# Substitutions in a nanobody against an AP complex sigma subunit

A leucine flanked by two acidic residues, a glutamate and an aspartate, marks the helical part of this site on the AP complex subunit sigma from Triparma. Nothing here is measured: every structure and outcome comes from computational prediction.

Target: MIKAVLIINNHGLPRLQKYFSPLPPSHTPPTLTRHIFNSIASRPDSFCNYLNLHIEDWGDVKLIYRHYATLYFVFAVDSQESDLGILDLIQVFVESLDKCFCNVCELDLIFHSDKVHYVLDEIVSGGMVLETNISMVLESVREQGKLGKSSLRMGEGKQNDVYRR

Starting nanobody: EVQLQASGGGFVQPGGSLRLSCAASGSTLSNYSVGWFRQAPGKEREFVSAISAGDPSKSYYADSVKGRFTISRDNSKNTVYLQMNSLRAEDTATYYCAPINQYYDLDGLKYWGQGTQVTVSS

Co-folded model of the target and the binder:
């Protein structure tokens, strides 16, 4: 089972967080993100892209991750998930985002967090892999975008709301 | 941790131009995504523009400034700029630059420093 998916910048700030299991009672989203980041950011890029980590109330989990310039893509998974399978899934996710945003960057994740969540939801549902075909993912995102444009929306979203806590 | 300082404000007539600068002390600014924000007296702070960390950079604009303002980055000078053209009276505000975070600390402008005043009047 996939327990969580995170995108974290080089400074430990979350850019995407999706939880498929309840957060441990000892953590909030900021404290869990910091713990995960501290565990992976000190490792040289030449090390294995996974480590075992004990998270209170989650037990032993594997953190499987890739570092793409300014962003860490992190999957927290149990022992039932294949390490190579999750690394391939990270690549599907990154390539799907990269094609959606034409060379995806940190700001794309901040300004279009809804679209980023749509892409993830096409790939992972309920902690299980749903789709790995990038073309199918992209078609779904384009159709969702048409529905979103036909819906009533606040203008540029809410003024000043894009950077709210 | 990082402190950013905005400068380059002033008085300008409607239709005029100004270029604001955002500089950091003690840190490499190219490692940060940077936003410009403004606050008019008696109003809440609003987003103006942002530029991503890294190279190449991407830029974002509020609809109210799109087409008139241009954000840019000069890594050799460790500086982010906001070129403001076709200025209007409603652009009158104190302008701030700050690192982009998912959670802003809005209390006391902890990461914003002193702003730079832009006044657009005839």
């Amino acid at each position: 089972m996939i327990k969580a998916v995170l995108i974290i910048n080089n400074h430990g700030l979350p850019r995407l967080q999706k939880y498929f299991s309840p957060l441990p009672p000892s953590h909030t989203p900021p404290t869990l993100t910091r713990h995960i980041f501290n565990s992976i950011a000190s490792r040289p890029d030449s090390f294995c892209n996974y480590l075992n980590l004990h998270i209170e109330d989650w037990g032993d989990v594997k953190l499987i991750y890739r570092h793409y310039a300014t962003l860490y893509f992190v999957f927290a998974v149990d022992s039932q998930e294949s390490d190579l399978g999750i690394l391939d899934l990270i690549q599907v996710f990154v390539e799907s985002l990269d094609k959606c945003f034409c060379n995806v960057c940190e700001l794309d994740l901040i300004f279009h967090s809804d679209k980023v969540h749509y892409v993830l939801d096409e790939i992972v549902s309920g902690g299980m892999v749903l789709e790995t075909n990038i073309s199918m993912v992209l078609e779904s995102v384009r159709e969702q975008g048409k529905l979103g444009k036909s819906s009533l929306r606040m203008g540029e979203g809410k003024q000043n709301d894009v950077y709210r806590r | 941790e990082v402190q950013l300082q905005a400068s380059g404000g002033g008085f300008v007539q409607p239709g005029g131009s100004l270029r604001l600068s955002c500089a950091a002390s003690g840190s490499t600014l190219s490692n940060y995504s940077v936003g410009w924000f403004r606050q008019a007296p008696g109003k809440e702070r609003e987003f103006v523009s942002a530029i991503s960390a890294g190279d190449p950079s991407k830029s974002y604009y509020a609809d109210s400034v799109k087409g008139r303002f241009t954000i840019s980055r000069d890594n050799s000078k460790n500086t982010v700029y906001l070129q403001m053209n076709s200025l209007r009276a409603e652009d009158t505000a104190t302008y701030y630059c700050a690192p982009i975070n998912q959670y802003y600390d809005l209390d006391g402008l902890k990461y914003w420093g002193q702003g730079t005043q832009v006044t657009v009047s005839s």

Numbering is sequential along each chain, with no antibody scheme. Each variant carries two substitutions in the binder and is compared with the incumbent, the best design so far.

## 1. Positions 31 and 102

What follows from glycine in place of Asn31 in CDR1 and leucine in place of Gln102 in CDR3?

Prediction: a large loss. In the incumbent, the Asn31 backbone hydrogen-bonds to target His11, and Gln102 rests against target Pro14. The variant has no reliable placement. Glycine may loosen CDR1, but the two effects cannot be separated.

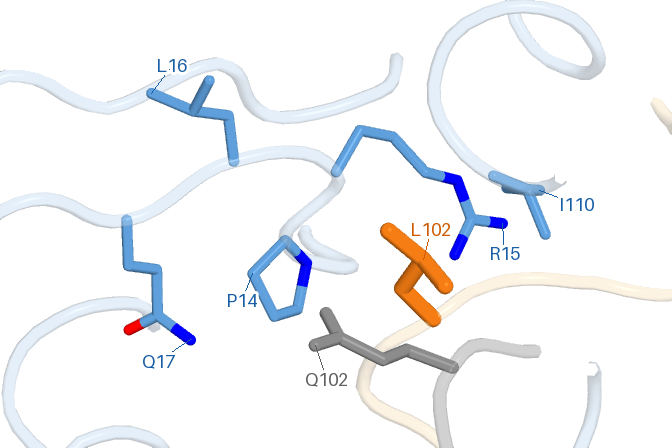
Leucine in place of Gln102, overlaid on the incumbent's pose near target Pro14 and Arg15, with the old side chain gray, the new one orange and target residues blue. In every panel, a dashed line is a polar contact in that particular model; the text counts only contacts that most of the models share.

## 2. Positions 58 and 100

How do threonine in place of Lys58 in CDR2 and leucine in place of Ile100 in CDR3 fare?

Prediction: the modelled interaction gets much weaker, and the pose becomes uncertain. Lys58 hydrogen-bonds to the target backbone at Phe101, Cys102 and Asn103, touches Cys105 and forms a salt bridge with Asp108. Short, neutral threonine probably cannot do this work. Leucine could, in principle, keep Ile100's backbone bond to target Arg15.

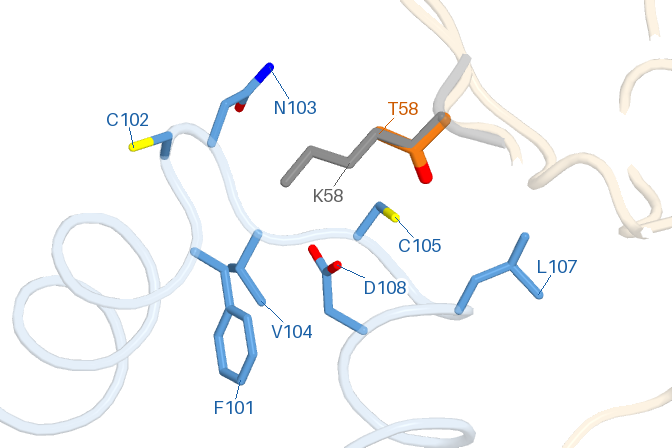
Threonine in place of Lys58, overlaid near target Phe101, Cys102, Asn103 and Asp108.

## 3. Positions 50 and 102

What about serine in place of Ala50 in CDR2, with tyrosine in place of Gln102?

Prediction: the variant binds far worse. Ala50 sits against target Leu107 and Phe111, a nonpolar surface that may suit a hydroxyl poorly. Tyrosine adds bulk where glutamine meets target Pro14. With no dependable pose, either could be responsible.

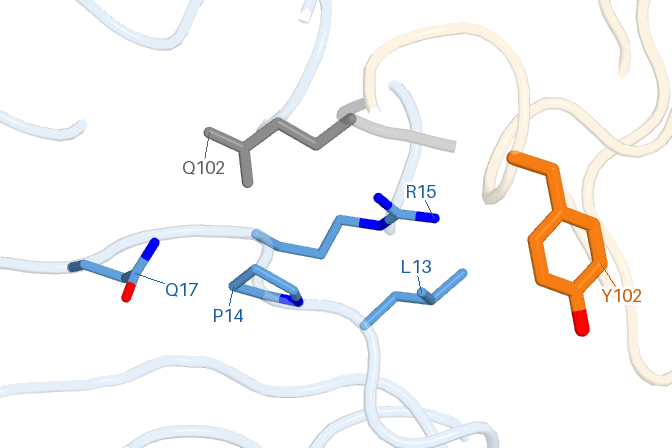
Tyrosine in place of Gln102, overlaid near target Leu13, Pro14 and Arg15.

## 4. Positions 52 and 103

What do leucine in place of Ser52 in CDR2 and aspartate in place of Tyr103 in CDR3 do?

Prediction: a loss, with the binder's placement unresolved. Leucine may crowd target Cys105 and Leu107, which Ser52 touches. Aspartate gives up the ring lying against target Arg165, and any charge attraction apparently fails to offset the changes.

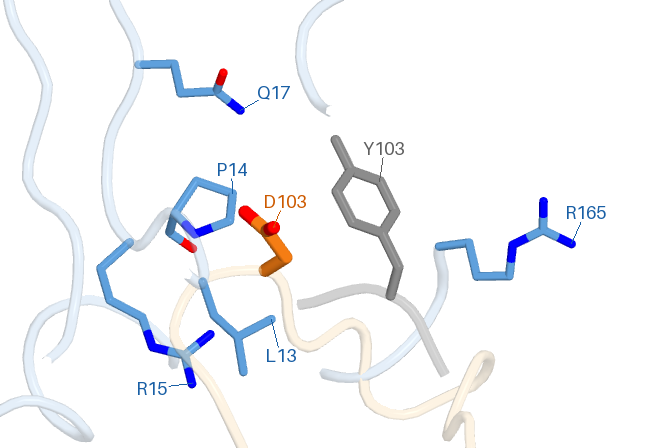
Aspartate in place of Tyr103, overlaid near target Arg15 and Arg165.

## 5. Positions 33 and 51

What comes of tyrosine in place of Ser33 in CDR1 and leucine in place of Ile51 in CDR2?

Prediction: the modelled interaction weakens, and no clear pose emerges. Ser33 hydrogen-bonds to target Glu106 and touches Leu107, whereas Ile51 only grazes that leucine. Tyrosine's hydroxyl lies much farther out, probably too far to keep the bond.

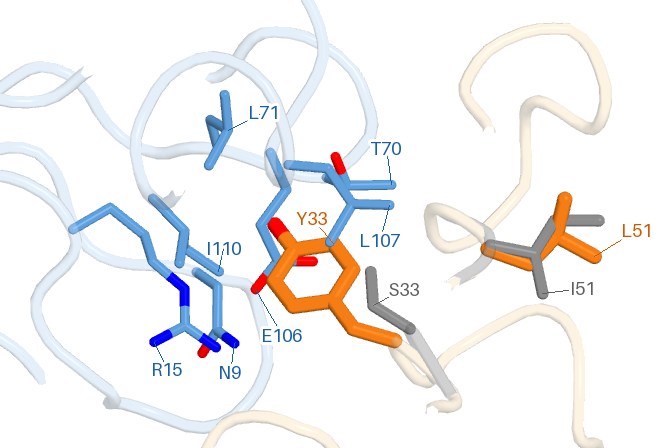
Tyrosine in place of Ser33 and leucine in place of Ile51, overlaid near target Glu106 and Leu107.

## 6. Positions 58 and 101

How does leucine in place of Lys58 fare alongside threonine in place of Asn101 in CDR3?

Prediction: a large loss, without a trustworthy pose. Leucine's side chain offers neither hydrogen bonds to the target backbone nor a charge for target Asp108. Replacing Asn101, which touches target Leu13, may also contribute.

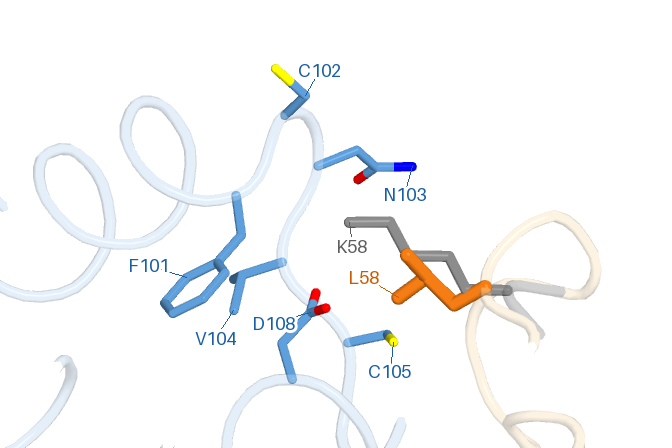
Leucine in place of Lys58, overlaid near target Phe101, Cys102, Asn103 and Asp108.

## 7. Positions 32 and 104

What happens with arginine in place of Tyr32 in CDR1 and lysine in place of Tyr104 in CDR3?

Prediction: essentially no change, so the incumbent stays. Arginine keeps tyrosine's contact with target His11 and adds a hydrogen bond to it. Lysine loses Tyr104's faint contacts with target Tyr163 and Arg165. The pose shifts, separating binder Asp63 from like-charged target Glu156, yet no net benefit results.

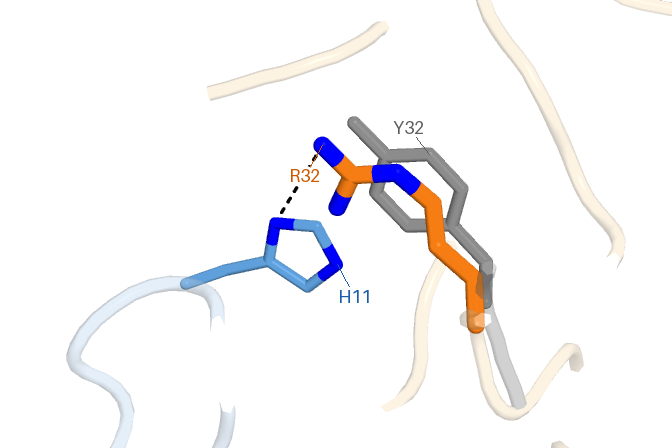
Arginine in place of Tyr32, beside target His11.

## 8. Positions 31 and 58

What is the effect of alanine in place of Asn31 and arginine in place of Lys58?

Prediction: the variant binds much worse and cannot be placed reliably. Arginine keeps the charge, but its broad, flat tip may not fit the target backbone around Cys102 as lysine's does. Alternatively, alanine may disturb the backbone bond to target His11.

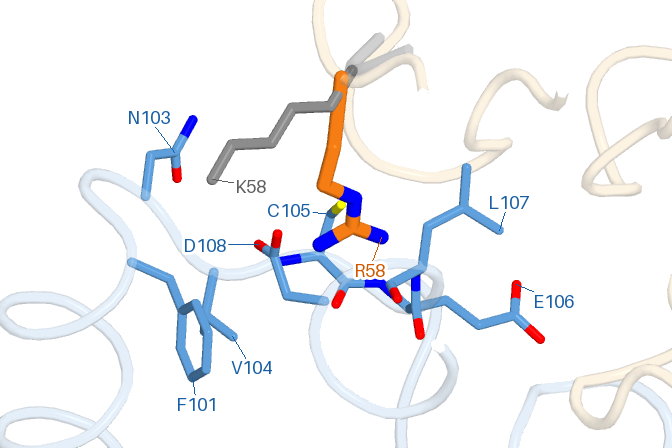
Arginine in place of Lys58, overlaid near target Phe101, Asn103 and Asp108.

## 9. Positions 33 and 104

What does tyrosine in place of Ser33 do when paired with histidine in place of Tyr104?

Prediction: a loss, with an uncertain pose. Tyr104 has only marginal contacts to give up. Both variants carrying Tyr33 fall behind, suggesting too little room for a ring beside target Glu106 and Leu107.

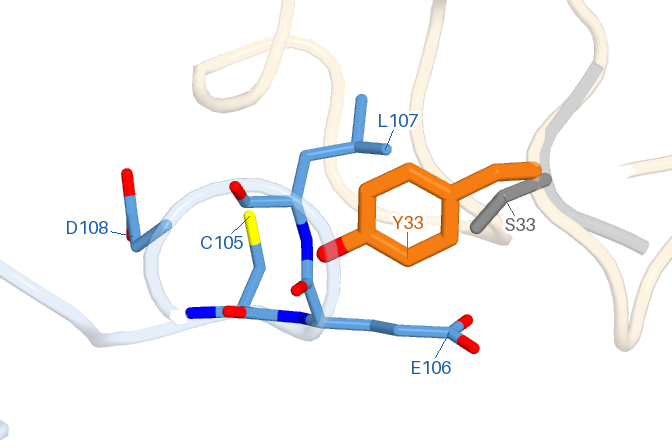
Tyrosine in place of Ser33, overlaid near target Glu106 and Leu107.

## 10. Positions 50 and 102

What results from tryptophan in place of Ala50 and tryptophan in place of Gln102?

Prediction: a much weaker modelled interaction, with no settled pose. Alanine already reaches target Leu107 and Phe111, so tryptophan probably overfills that space. The second ring, replacing the glutamine beside target Pro14, may share the blame.

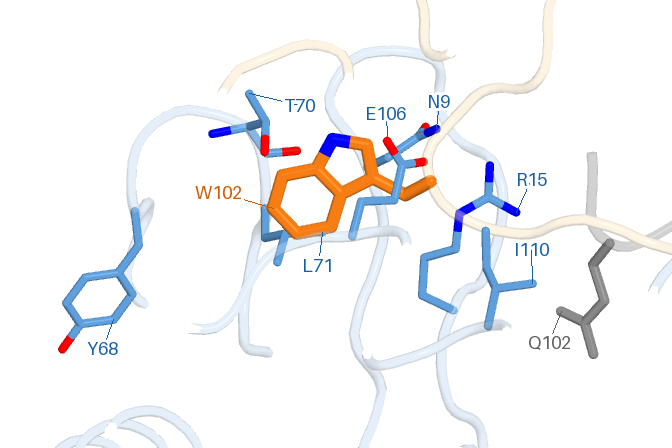
Tryptophan in place of Gln102, overlaid near target Asn9, Arg15 and Glu106.

## 11. Positions 51 and 101

How do valine in place of Ile51 and aspartate in place of Asn101 fare?

Prediction: a gain, and this variant becomes the incumbent. Valine grazes target Leu107 as isoleucine did. The pose shifts, and residue 101 trades contact with target Leu13 for a backbone hydrogen bond to target Asn9, while its new charge lies near like-charged target Glu106.

Binder Ser33, Ser52 and Lys58 also lose links to target Glu106, Cys105 and Cys102, respectively. These contacts do not readily explain the gain.

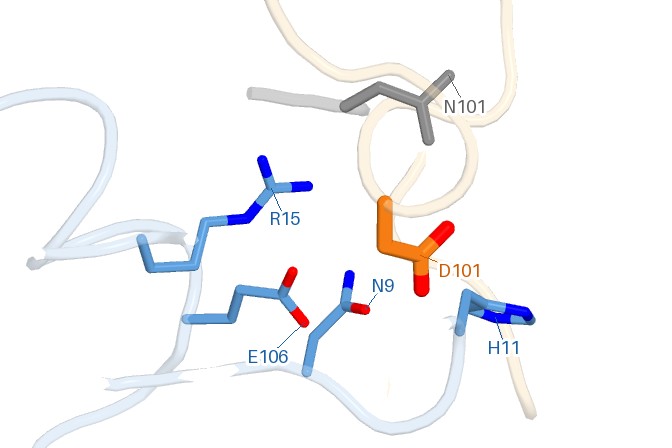
Aspartate in place of Asn101 near target Asn9 and Glu106, with the old binder overlaid on the new pose.

## 12. Positions 102 and 107

What follows from leucine in place of Gln102 and glycine in place of Asp107, both in CDR3?

Prediction: the modelled interaction gets stronger, and both substitutions are kept. In the shifted pose, glutamine and leucine alike lie against target His11, and binder residue 107 has no lasting contact either way. Binder Ile100 now reaches target Leu107, and binder Leu106 reaches target Phe111.

Glycine may let the loop settle onto this nonpolar patch. Leu102 also appears in variant 1's loss, so its effect may depend on the pose or its companion substitution.

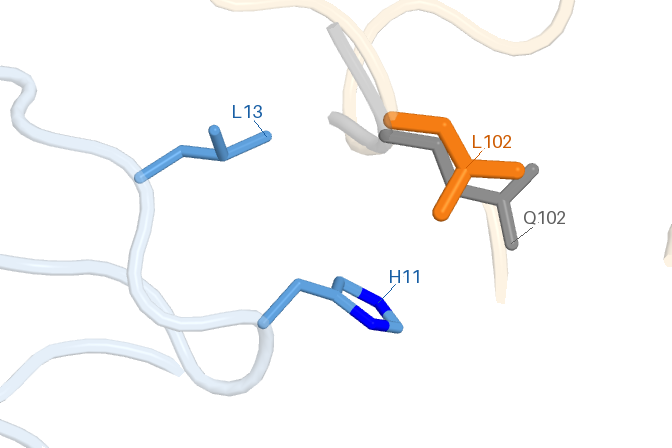
Leucine in place of Gln102, beside target His11 and Leu13.

## 13. Positions 33 and 53

What about asparagine in place of Ser33, with arginine in place of Ala53 in CDR2?

Prediction: the variant binds better and takes over as incumbent. Asparagine keeps the contact with target Leu107 and restores the hydrogen bond to target Glu106, plausibly because it reaches farther than serine without tyrosine's bulk. Arginine touches target Thr70, which alanine did not. Either addition may help offset two lost contacts: binder Tyr60's packing against target Asp108, and binder Asp101's backbone bond to target Arg15.

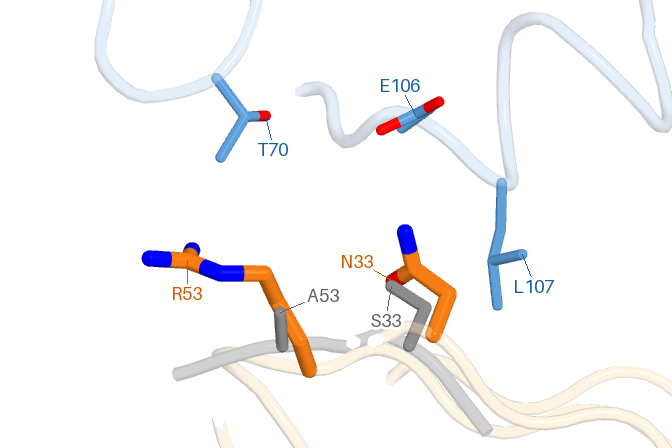
Asparagine in place of Ser33 and arginine in place of Ala53, near target Thr70, Glu106 and Leu107.

## 14. Positions 100 and 108

What do leucine in place of Ile100 and glutamate in place of Gly108 do in CDR3?

Prediction: no appreciable change, and neither is kept. Leucine retains the backbone bond to target Arg15 and exchanges target Leu107 for Phe111, one nonpolar neighbor for another. Glutamate, like glycine, finds no stable partner. Leucine's acceptability here hints that variant 2 suffered mainly from losing Lys58, though the pose differs.

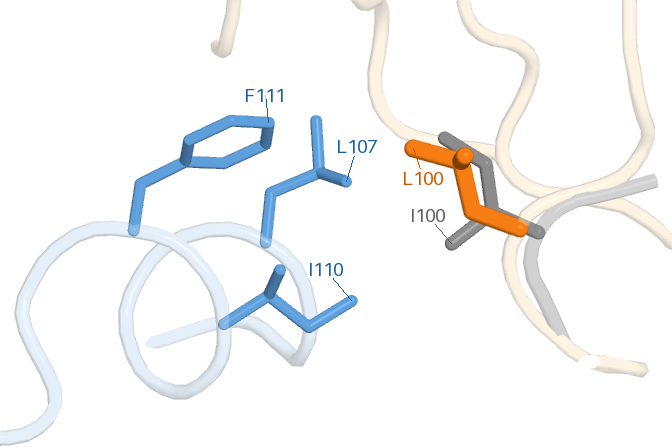
Leucine in place of Ile100, beside target Leu107, Ile110 and Phe111.

## 15. Positions 29 and 105

What comes of isoleucine in place of Leu29 in CDR1 and asparagine in place of Asp105 in CDR3?

Prediction: binding stays about level, and the incumbent remains. Neither original residue holds a contact with the target. Isoleucine adds none, asparagine merely brushes target Arg164 and Arg165, and binder Ile100 slips off target Leu107.

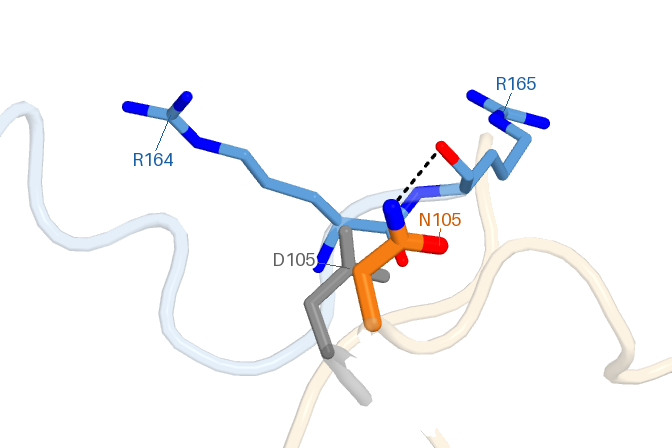
Asparagine in place of Asp105, near target Arg164 and Arg165.

## What this target wants from a binder

Variant 13 is the best overall, carrying Asn33, Val51, Arg53, Asp101, Leu102 and Gly107. It is predicted to bind far better than the starting design, with moderate confidence in its interface.

Final nanobody: EVQLQASGGGFVQPGGSLRLSCAASGSTLSNYNVGWFRQAPGKEREFVSAVSRGDPSKSYYADSVKGRFTISRDNSKNTVYLQMNSLRAEDTATYYCAPIDLYYDLGGLKYWGQGTQVTVSS

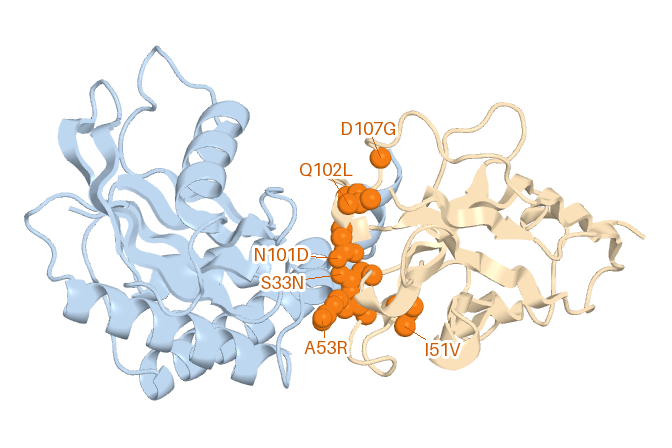
The final complex, with the target pale blue, the binder pale orange and side chains that differ from the start as orange spheres.

The predictions favor covering target Leu107 and Phe111 with nonpolar surface: a small Ala50, aromatic Phe47 and Tyr60, and aliphatic side chains at binder positions 100 and 106. The flanking target acids take polar partners, with binder Asn33 bonding to Glu106, and binder Lys58 and Tyr60 to Asp108. Lys58 also engages the target backbone from Phe101 to Asn103, and every variant replacing it shows a large predicted loss.

The CDR3 backbone bonds to target Arg15 through binder residues 100, 103 and 104, and to target Asn9 through residue 101. At the edges, binder Leu102 meets target His11 and binder Arg53 meets target Thr70.

The predictions argue against replacing Lys58 or Asn31, adding bulk at binder positions 50 and 52, putting a hydroxyl at 50, or placing large rings at 33 or 102. Because substitutions always come in pairs, each of these preferences remains an inference.